Shaping a minibinder for a Capnocytophaga DKNYY domain

A tyrosine sits at the end of a short helix near the N-terminus of our target, a DKNYY domain-containing protein from Capnocytophaga sputigena. Both helices of a 66-residue minibinder gather around its ring. All the structures and binding outcomes here come from computation, and none has been measured.

The target sequence: MIDMNELVRKYGISYNEYTINKVAGTVAYAKELIKEADAATFEVLKNPYYGFTQMVNKRPDYIFSDTYTAYAKDKKNVYYQGKCIKGVTPATIELVDPLHIKTTQQVFFENTLIANADALTFRTLNGGYARDKHRYYKDGKEISSEDNQLKEFFKTQM

The starting binder: QYPNMDDIDLTGLSDSQKAQIDEAKQAWVNDVLAKEAQGGSVEANAPFVKRKFREMMQRIGRIKAQ

This is the structural model for those sequences.
């Protein structure tokens, strides 16, 4: 039997790797400084679908910070995994799910623009799948509506 | 600084929600094992494994919000 927690450790999985030091005025992701970050206004974005009501004192938020994503913003920029996302500003974004943000005109998977996505109708489905009124996507890449893995996904969808 | 998946807060959840969360965890384990069976190092597989983990946590969040 494979221990799920052993796999988590084996692959170095972490919920939230941002460190904000407001005294020093620095922000890091995975211990690497984000030179352009404004620590005073820096905010790690919450998962819009994850409704943790609280983390009690026995369980540090770091371990249960799956309420937070790898997306962050400050007064000037938006970031994914500590890297600035070009072409977006903090005022114009909507966090669609932990792997996607959008503006009124553009959709991103992680920090990469999804070519030709229809931002108005774009929605995520689960499992890295998404669609708009024209196309289906997996991990930010267009897929056929007849894709076998997509068909299997729909069989498990509730 | 690694999550302990036994520590997910199940307070107030129905038996159906708990079962769905268990299914999400098992699906992730199965995805990882299937990927490892194809070969590749930990480093080579890590992007896939991490992405599927985040997808699993998103699914768990949706289940909790039902």
């Amino acid at each position: 039997m494979i221990d799920m927690n052993e796999l988590v450790r084996k692959y170095g999985i972490s919920y939230n790797e941002y460190t904000i030091n407001k005294v020093a005025g620095t922000v890091a992701y995975a211990k690497e400084l984000i030179k352009e970050a404004d620590a005073a206004t820096f905010e790690v974005l919450k998962n819009p679908y994850y409704g943790f009501t609280q983390m009690v004192n026995k369980r540090p938020d770091y371990i249960f910070s799956d309420t937070y994503t790898a997306y962050a913003k400050d007064k000037k920029n938006v970031y994914y995994q500590g890297k600035c996302i070009k072409g977006v500003t903090p005022a114009t974004i909507e966090l669609v799910d932990p792997l996607h943000i959008k503006t009124t005109q553009q959709v991103f998977f992680e920090n990469t623009l999804i070519a030709n996505a229809d931002a108005l109708t774009f929605r995520t489905l689960n499992g890295g799948y998404a669609r708009d009124k024209h196309r289906y996507y997996k991990d930010g890449k267009e897929i056929s509506s007849e894709d076998n893995q997509l068909k299997e996904f729909f069989k498990t969808q509730m | 600084q690694y999550p302990n998946m036994d520590d997910i807060d199940l307070t107030g959840l129905s038996d159906s929600q708990k079962a769905q969360i268990d299914e999400a965890k098992q699906a992730w384990v199965n995805d990882v094992l299937a990927k490892e069976a194809q070969g590749g190092s930990v480093e080579a597989n890590a992007p896939f494994v991490k992405r599927k983990f985040r997808e699993m946590m998103q699914r768990i969040g949706r289940i909790k919000a039902q």

That tyrosine is target Y11. The binder's N-terminal loop and first helix lie around the same target helix, while its second helix stretches across to target D97 and N126. Each step mutates the parent, meaning the best design so far.

Step 1 is P3F+N45L, and it is predicted to bind better than the parent. In the binder's loop, F3 keeps proline's contacts with target I13 and Y15 and adds a backbone hydrogen bond to I13. Unlike proline, phenylalanine has an amide hydrogen to donate. On the second helix, L45 offers target Y11 a greasier neighbor than asparagine. Either could explain the gain, and both carry forward.

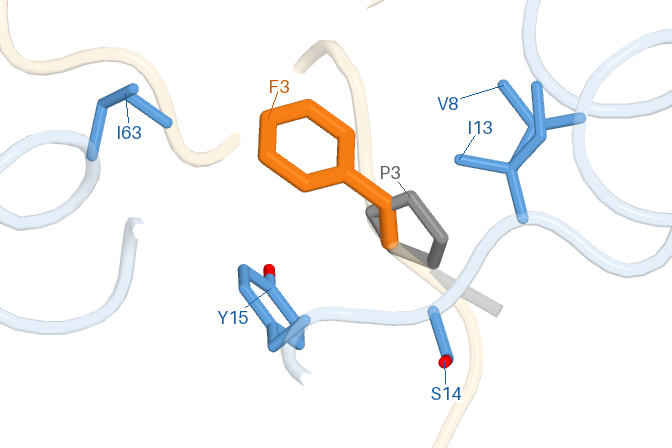
P3F near target V8, I13 and Y15, with the old side chain gray, the new one orange and target residues blue. In every panel, a dashed line is a polar contact in that particular model; only those that persist from model to model count as bonds in the text.

Step 2 tries K25Y, and predicted affinity holds steady. On the binder's first helix, tyrosine rests against target M4 just as lysine did. The parent stays.

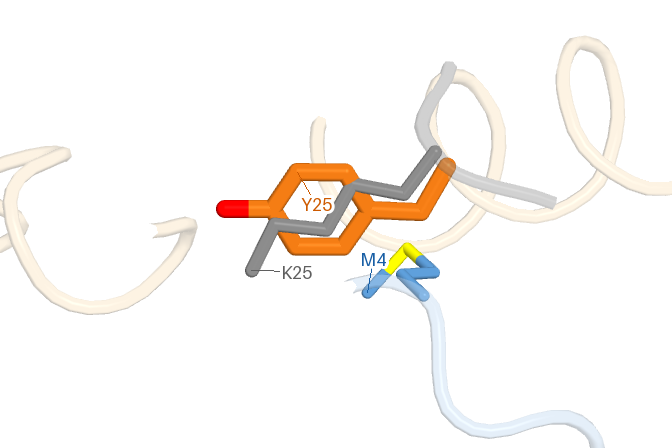
K25Y beside target M4.

With K25M in step 3, modelled binding is on par with the parent, which is kept. Methionine also meets target M4. Lysine, tyrosine and methionine all have nonpolar carbon to offer, which may be all this contact needs.

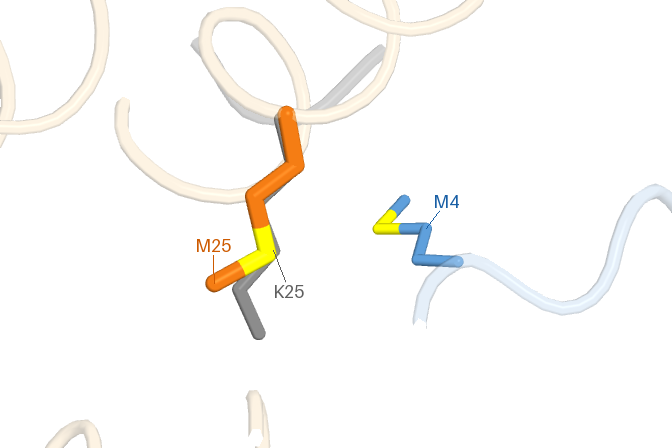
K25M beside target M4.

Step 4, M5F+Q20R+K64M, comes out equivalent in the prediction. Binder F5 repeats methionine's contacts with target M4, N5 and V8. Binder position 20 stays clear of the target, and position 64 loses a faint touch on target V56. The pose shifts, but the parent stands.

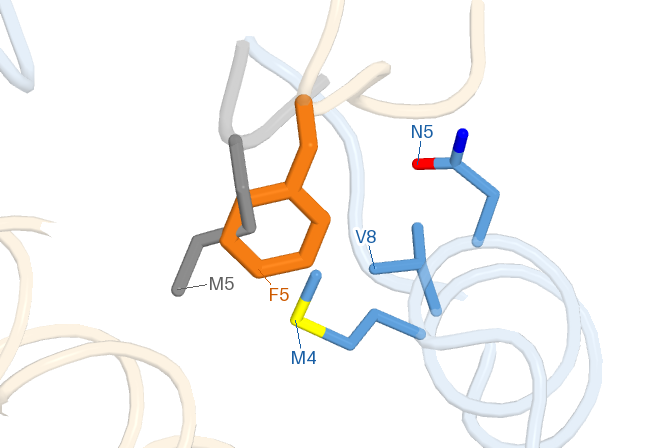
M5F near target M4, N5 and V8.

Step 5 brings D7T+F53Y+R54Y, and predicted affinity falls. In the parent, binder D7 hydrogen-bonds to target Y15, F53 lies against target I13, and R54 meets target A70. The variant has no reliable pose and is dropped. A hydroxyl may be unwelcome beside the nonpolar I13, but no mutation can be singled out.

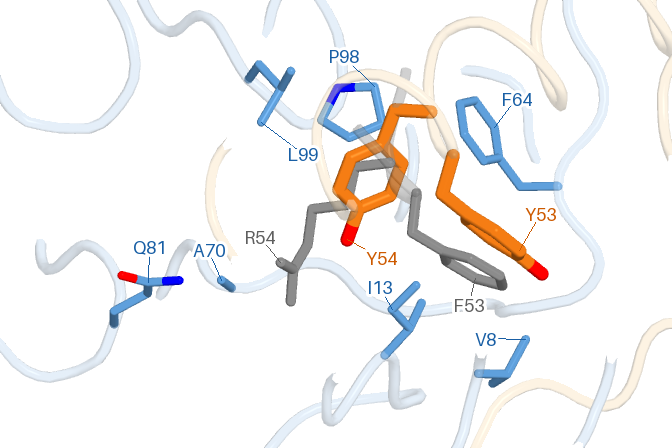
F53Y and R54Y among target residues including I13, A70 and L99.

For D6E+R54F+E55Q in step 6, computed binding matches the parent. Binder E6 preserves a hydrogen bond to target N5, and F54 touches target L99 as well as A70. Binder Q55 turns a like-charge encounter with target D139 into a hydrogen bond. That looks like good chemistry, yet it brings no net gain and is not adopted.

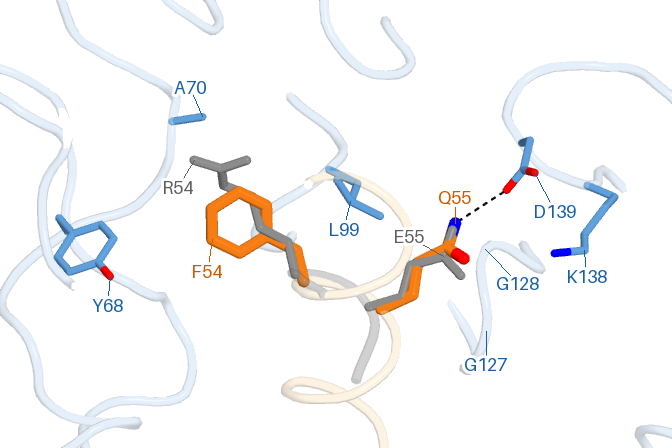
R54F and E55Q near target A70, L99 and D139.

Step 7, I8Y+Q20I+R62Y, is predicted to be far worse, and is discarded. Binder I8 and Q20 had no lasting target contacts, whereas R62, late in the second helix, hydrogen-bonded to target T124, N126 and the L125 backbone. Tyrosine cannot copy arginine's fan of donors. That makes R62Y the main suspect, though the variant cannot be placed with confidence and the other mutations may contribute.

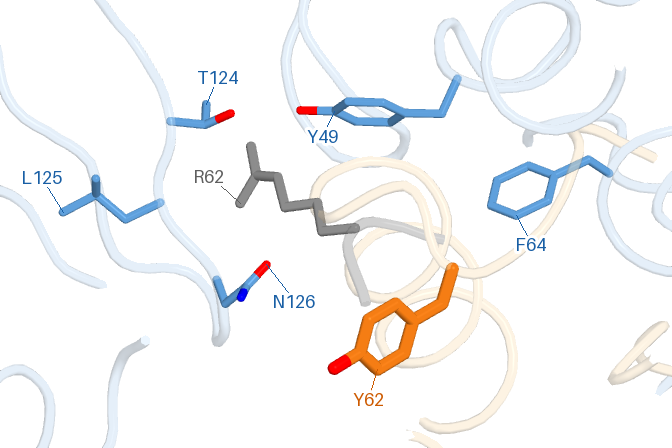
R62Y near target T124, L125 and N126, with the variant laid onto the parent's pose.

Step 8 makes E36L, and predicted affinity drops sharply, leaving the parent in place. From the binder's first helix, glutamate formed a salt bridge with target K10 and a hydrogen bond with target Y11. Leucine can make neither, which probably explains why no dependable complex emerges.

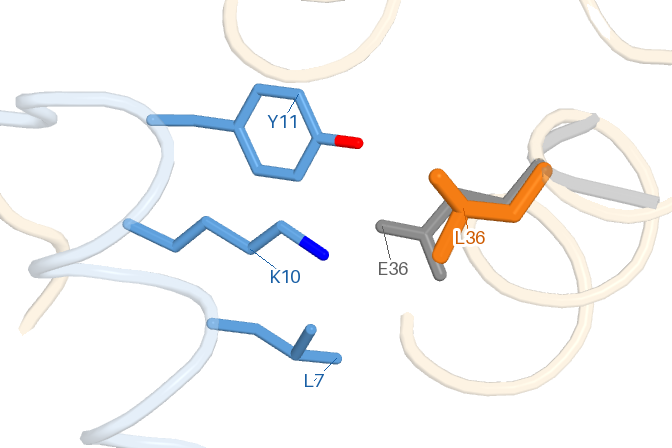
E36L near target L7, K10 and Y11, with the variant laid onto the parent's pose.

With F53M+K64A in step 9, modelled binding is weaker than the parent's, so the pair is set aside. Binder M53 still reaches target I13, and position 64 trades a graze of target V56 for one of I63. A flexible methionine may fill the space less well than a ring, but the contacts give no clear cause.

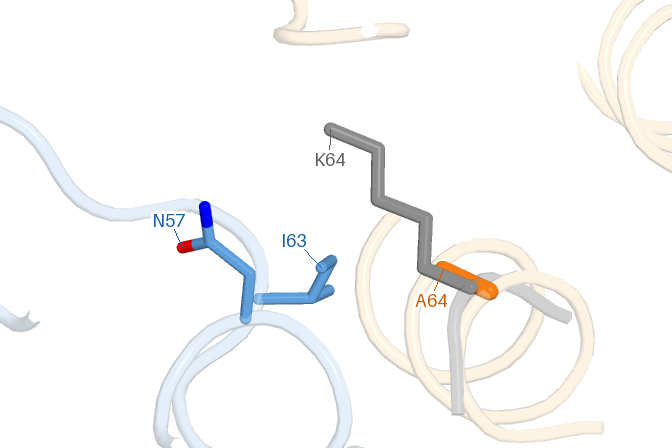
K64A near target N57 and I63, with the old binder laid onto the new pose.

Step 10, M5F+I8L, is predicted to tie with the parent, which remains. Binder F5 again reproduces methionine's contacts, including the backbone hydrogen bond to target N5. Neither isoleucine nor leucine at binder position 8 holds a contact with the target.

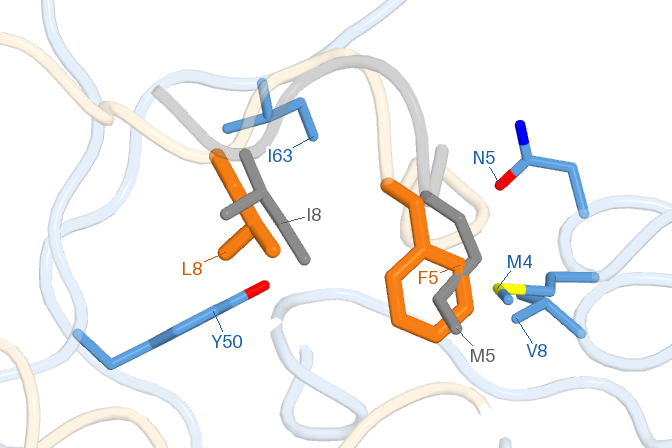
M5F and I8L with nearby target residues, including M4, N5 and V8.

Step 11 combines I8L+K64M, and computed affinity declines. Binder L8 now reaches target F64, while M64 finds no stable partner. Elsewhere, binder Q58 and R59 lose touch with target D97 and N126. Each mutation has appeared in a neutral step, so the loss may depend on their combination. The parent is kept.

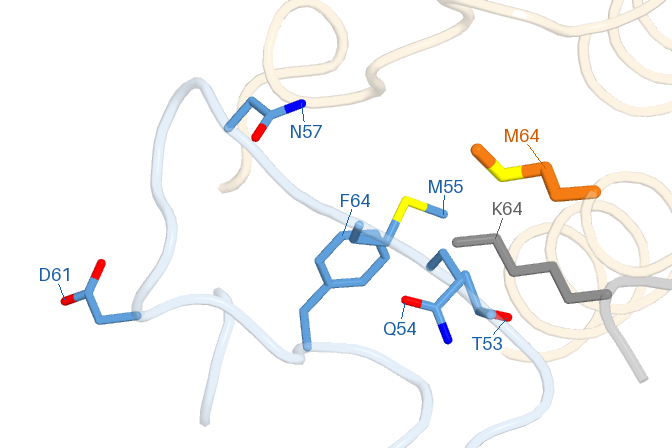
K64M near target residues including T53, N57 and F64.

For M5P+T11S+A46L in step 12, predicted binding is far stronger than the parent's. Binder P5 stays against target M4 and N5, giving up V8 and the backbone hydrogen bond. Binder S11 makes no lasting contact, where threonine brushed target R59. Binder L46 presses against target Y11, which alanine hardly reached. Fuller burial of that ring and a stiffer loop are both plausible causes. All three mutations enter the parent.

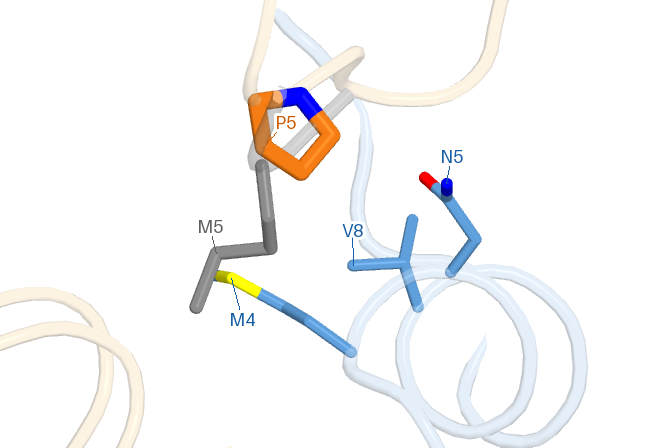
M5P near target M4, N5 and V8.

Step 13, E36I, is far worse by prediction and is dropped. Like leucine, isoleucine offers no polar partner to target K10 or Y11, and again no trustworthy pose appears. A different hydrophobic shape does not seem to make up for the missing carboxylate.

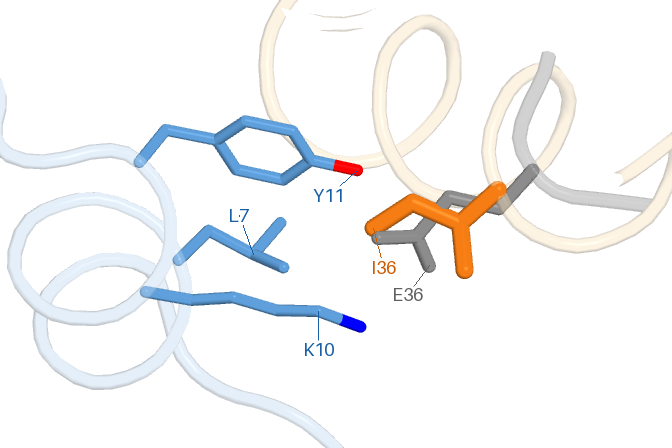
E36I near target L7, K10 and Y11, with the variant laid onto the parent's pose.

Step 14 makes Q58A, and predicted affinity rises sharply. On the binder's second helix, alanine keeps glutamine's contacts with target D97 and P98. Binder R62 gains a salt bridge to D97, while losing hydrogen bonds to target Y49 and the T124 backbone. Binder R54 gains a hydrogen bond to target Q81, and I60 meets target Y50. The smaller side chain probably makes room for its neighbors to settle, and it carries forward.

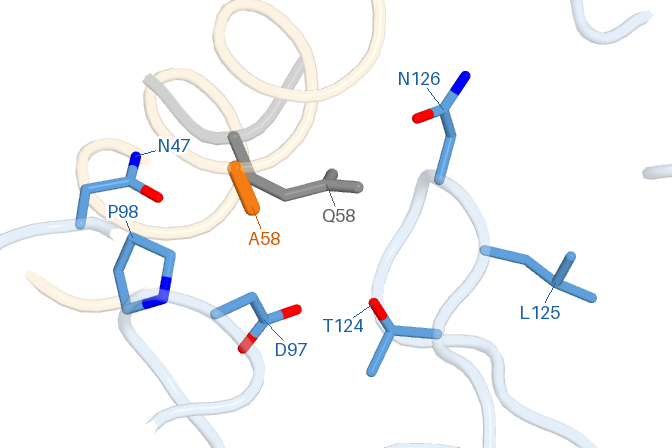
Q58A near target D97, P98 and N126.

With Q1A in step 15, modelled binding is level with the parent. The binder's first residue moves from skimming target S14 and Y15 to resting on target Y62, while binder R54 loses a salt bridge to target E17. The parent is unchanged.

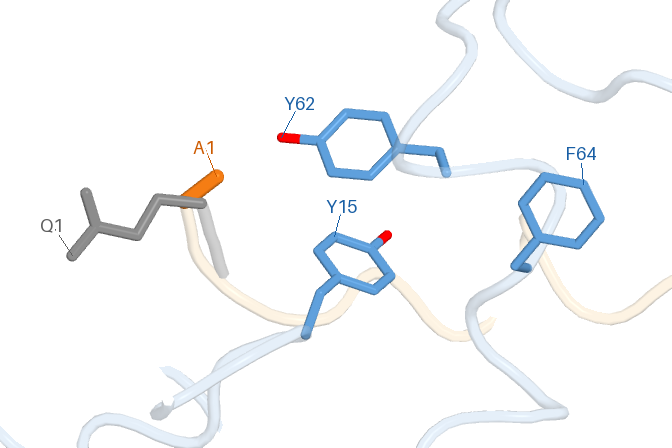
Q1A near target Y15, Y62 and F64.

Step 16, N4G+V32M+E36T, is predicted to be far worse and is discarded. Binder N4 had a backbone hydrogen bond to target Y15, and V32 nestled against target L7 and Y11. The variant yields no credible pose. Given the earlier results at position 36, losing glutamate's bonds to target K10 and Y11 could be enough, so little can be said about the other mutations.

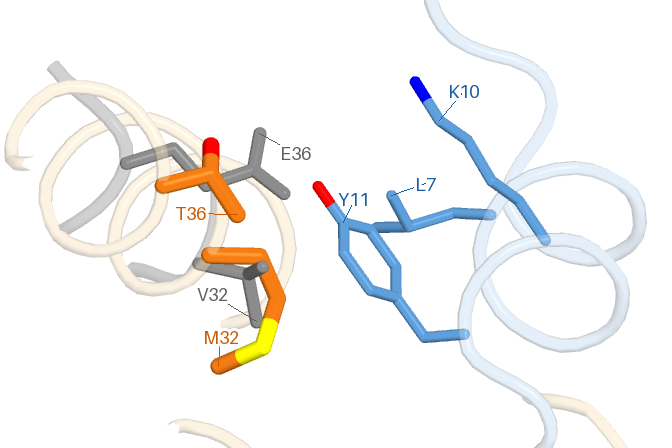
V32M and E36T near target L7, K10 and Y11, with the variant laid onto the parent's pose.

Step 17 introduces V49W+K50W, and computed affinity falls steeply, so the parent stays. Binder V49 sat against target Y11, and K50 formed a salt bridge with target E17. Tryptophan may crowd the first site and removes the charge from the second, but without a reliable pose these explanations cannot be separated.

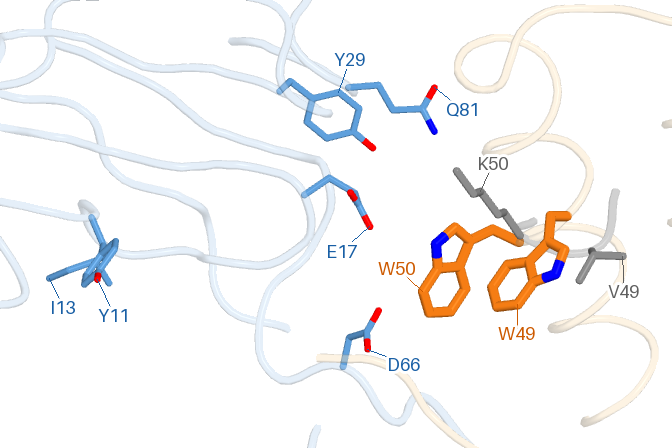
V49W and K50W near target Y11, I13 and E17.

For V42S+L45N in step 18, predicted binding is comparable to the parent, which is retained. Both binder positions still touch target Y11, although serine loses valine's contact with target K10. Restoring asparagine at no evident cost hints that P3F mattered more in step 1, though the background has since changed.

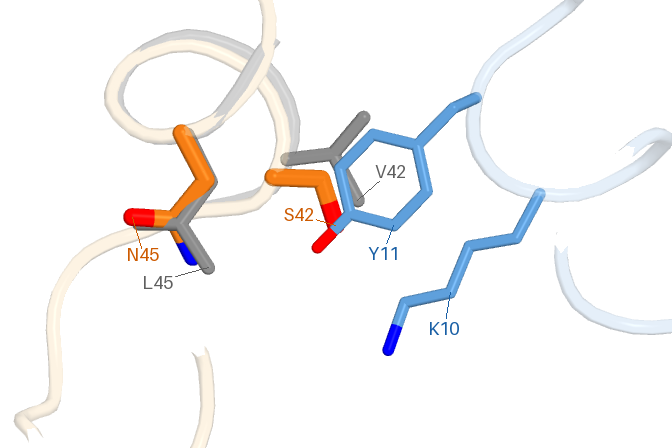
V42S and L45N near target K10 and Y11.

The best design overall comes from step 14. It carries P3F+M5P+T11S+N45L+A46L+Q58A and is predicted to bind far better than the start, with a confidently modelled interface.

Its sequence: QYFNPDDIDLSGLSDSQKAQIDEAKQAWVNDVLAKEAQGGSVEALLPFVKRKFREMMARIGRIKAQ

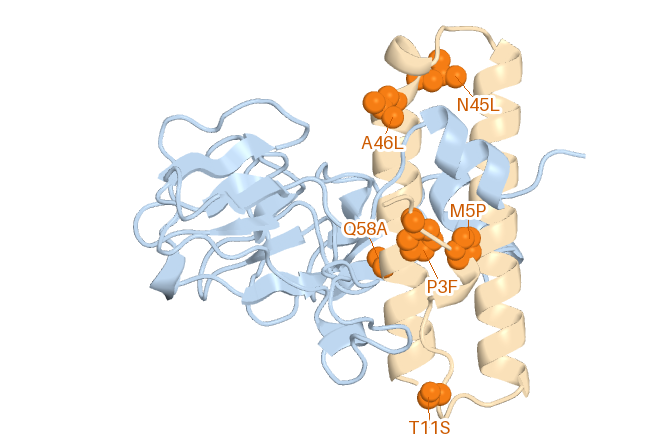
The final complex, with the target pale blue, the binder pale orange and side chains that differ from the start as orange spheres.

For this target, the predictions most clearly favor a glutamate at binder position 36, pairing with target K10 and Y11. The best design surrounds that tyrosine with modest aliphatic side chains at binder V32, L46 and V49, while positions 42 and 45 tolerate small polar ones. Binder F3, W28 and F53 cover target I13 and its nonpolar neighborhood.

Along the second helix, the predictions favor a small residue at binder position 58, beside an arginine at 62 that can reach target D97, T124 and N126. Binder positions 1 and 25 appear forgiving. Above all, they argue against losing the carboxylate at 36. Replacing binder F53 or R62, or putting tryptophans at 49 and 50, also looks risky, although those changes were only tried alongside others.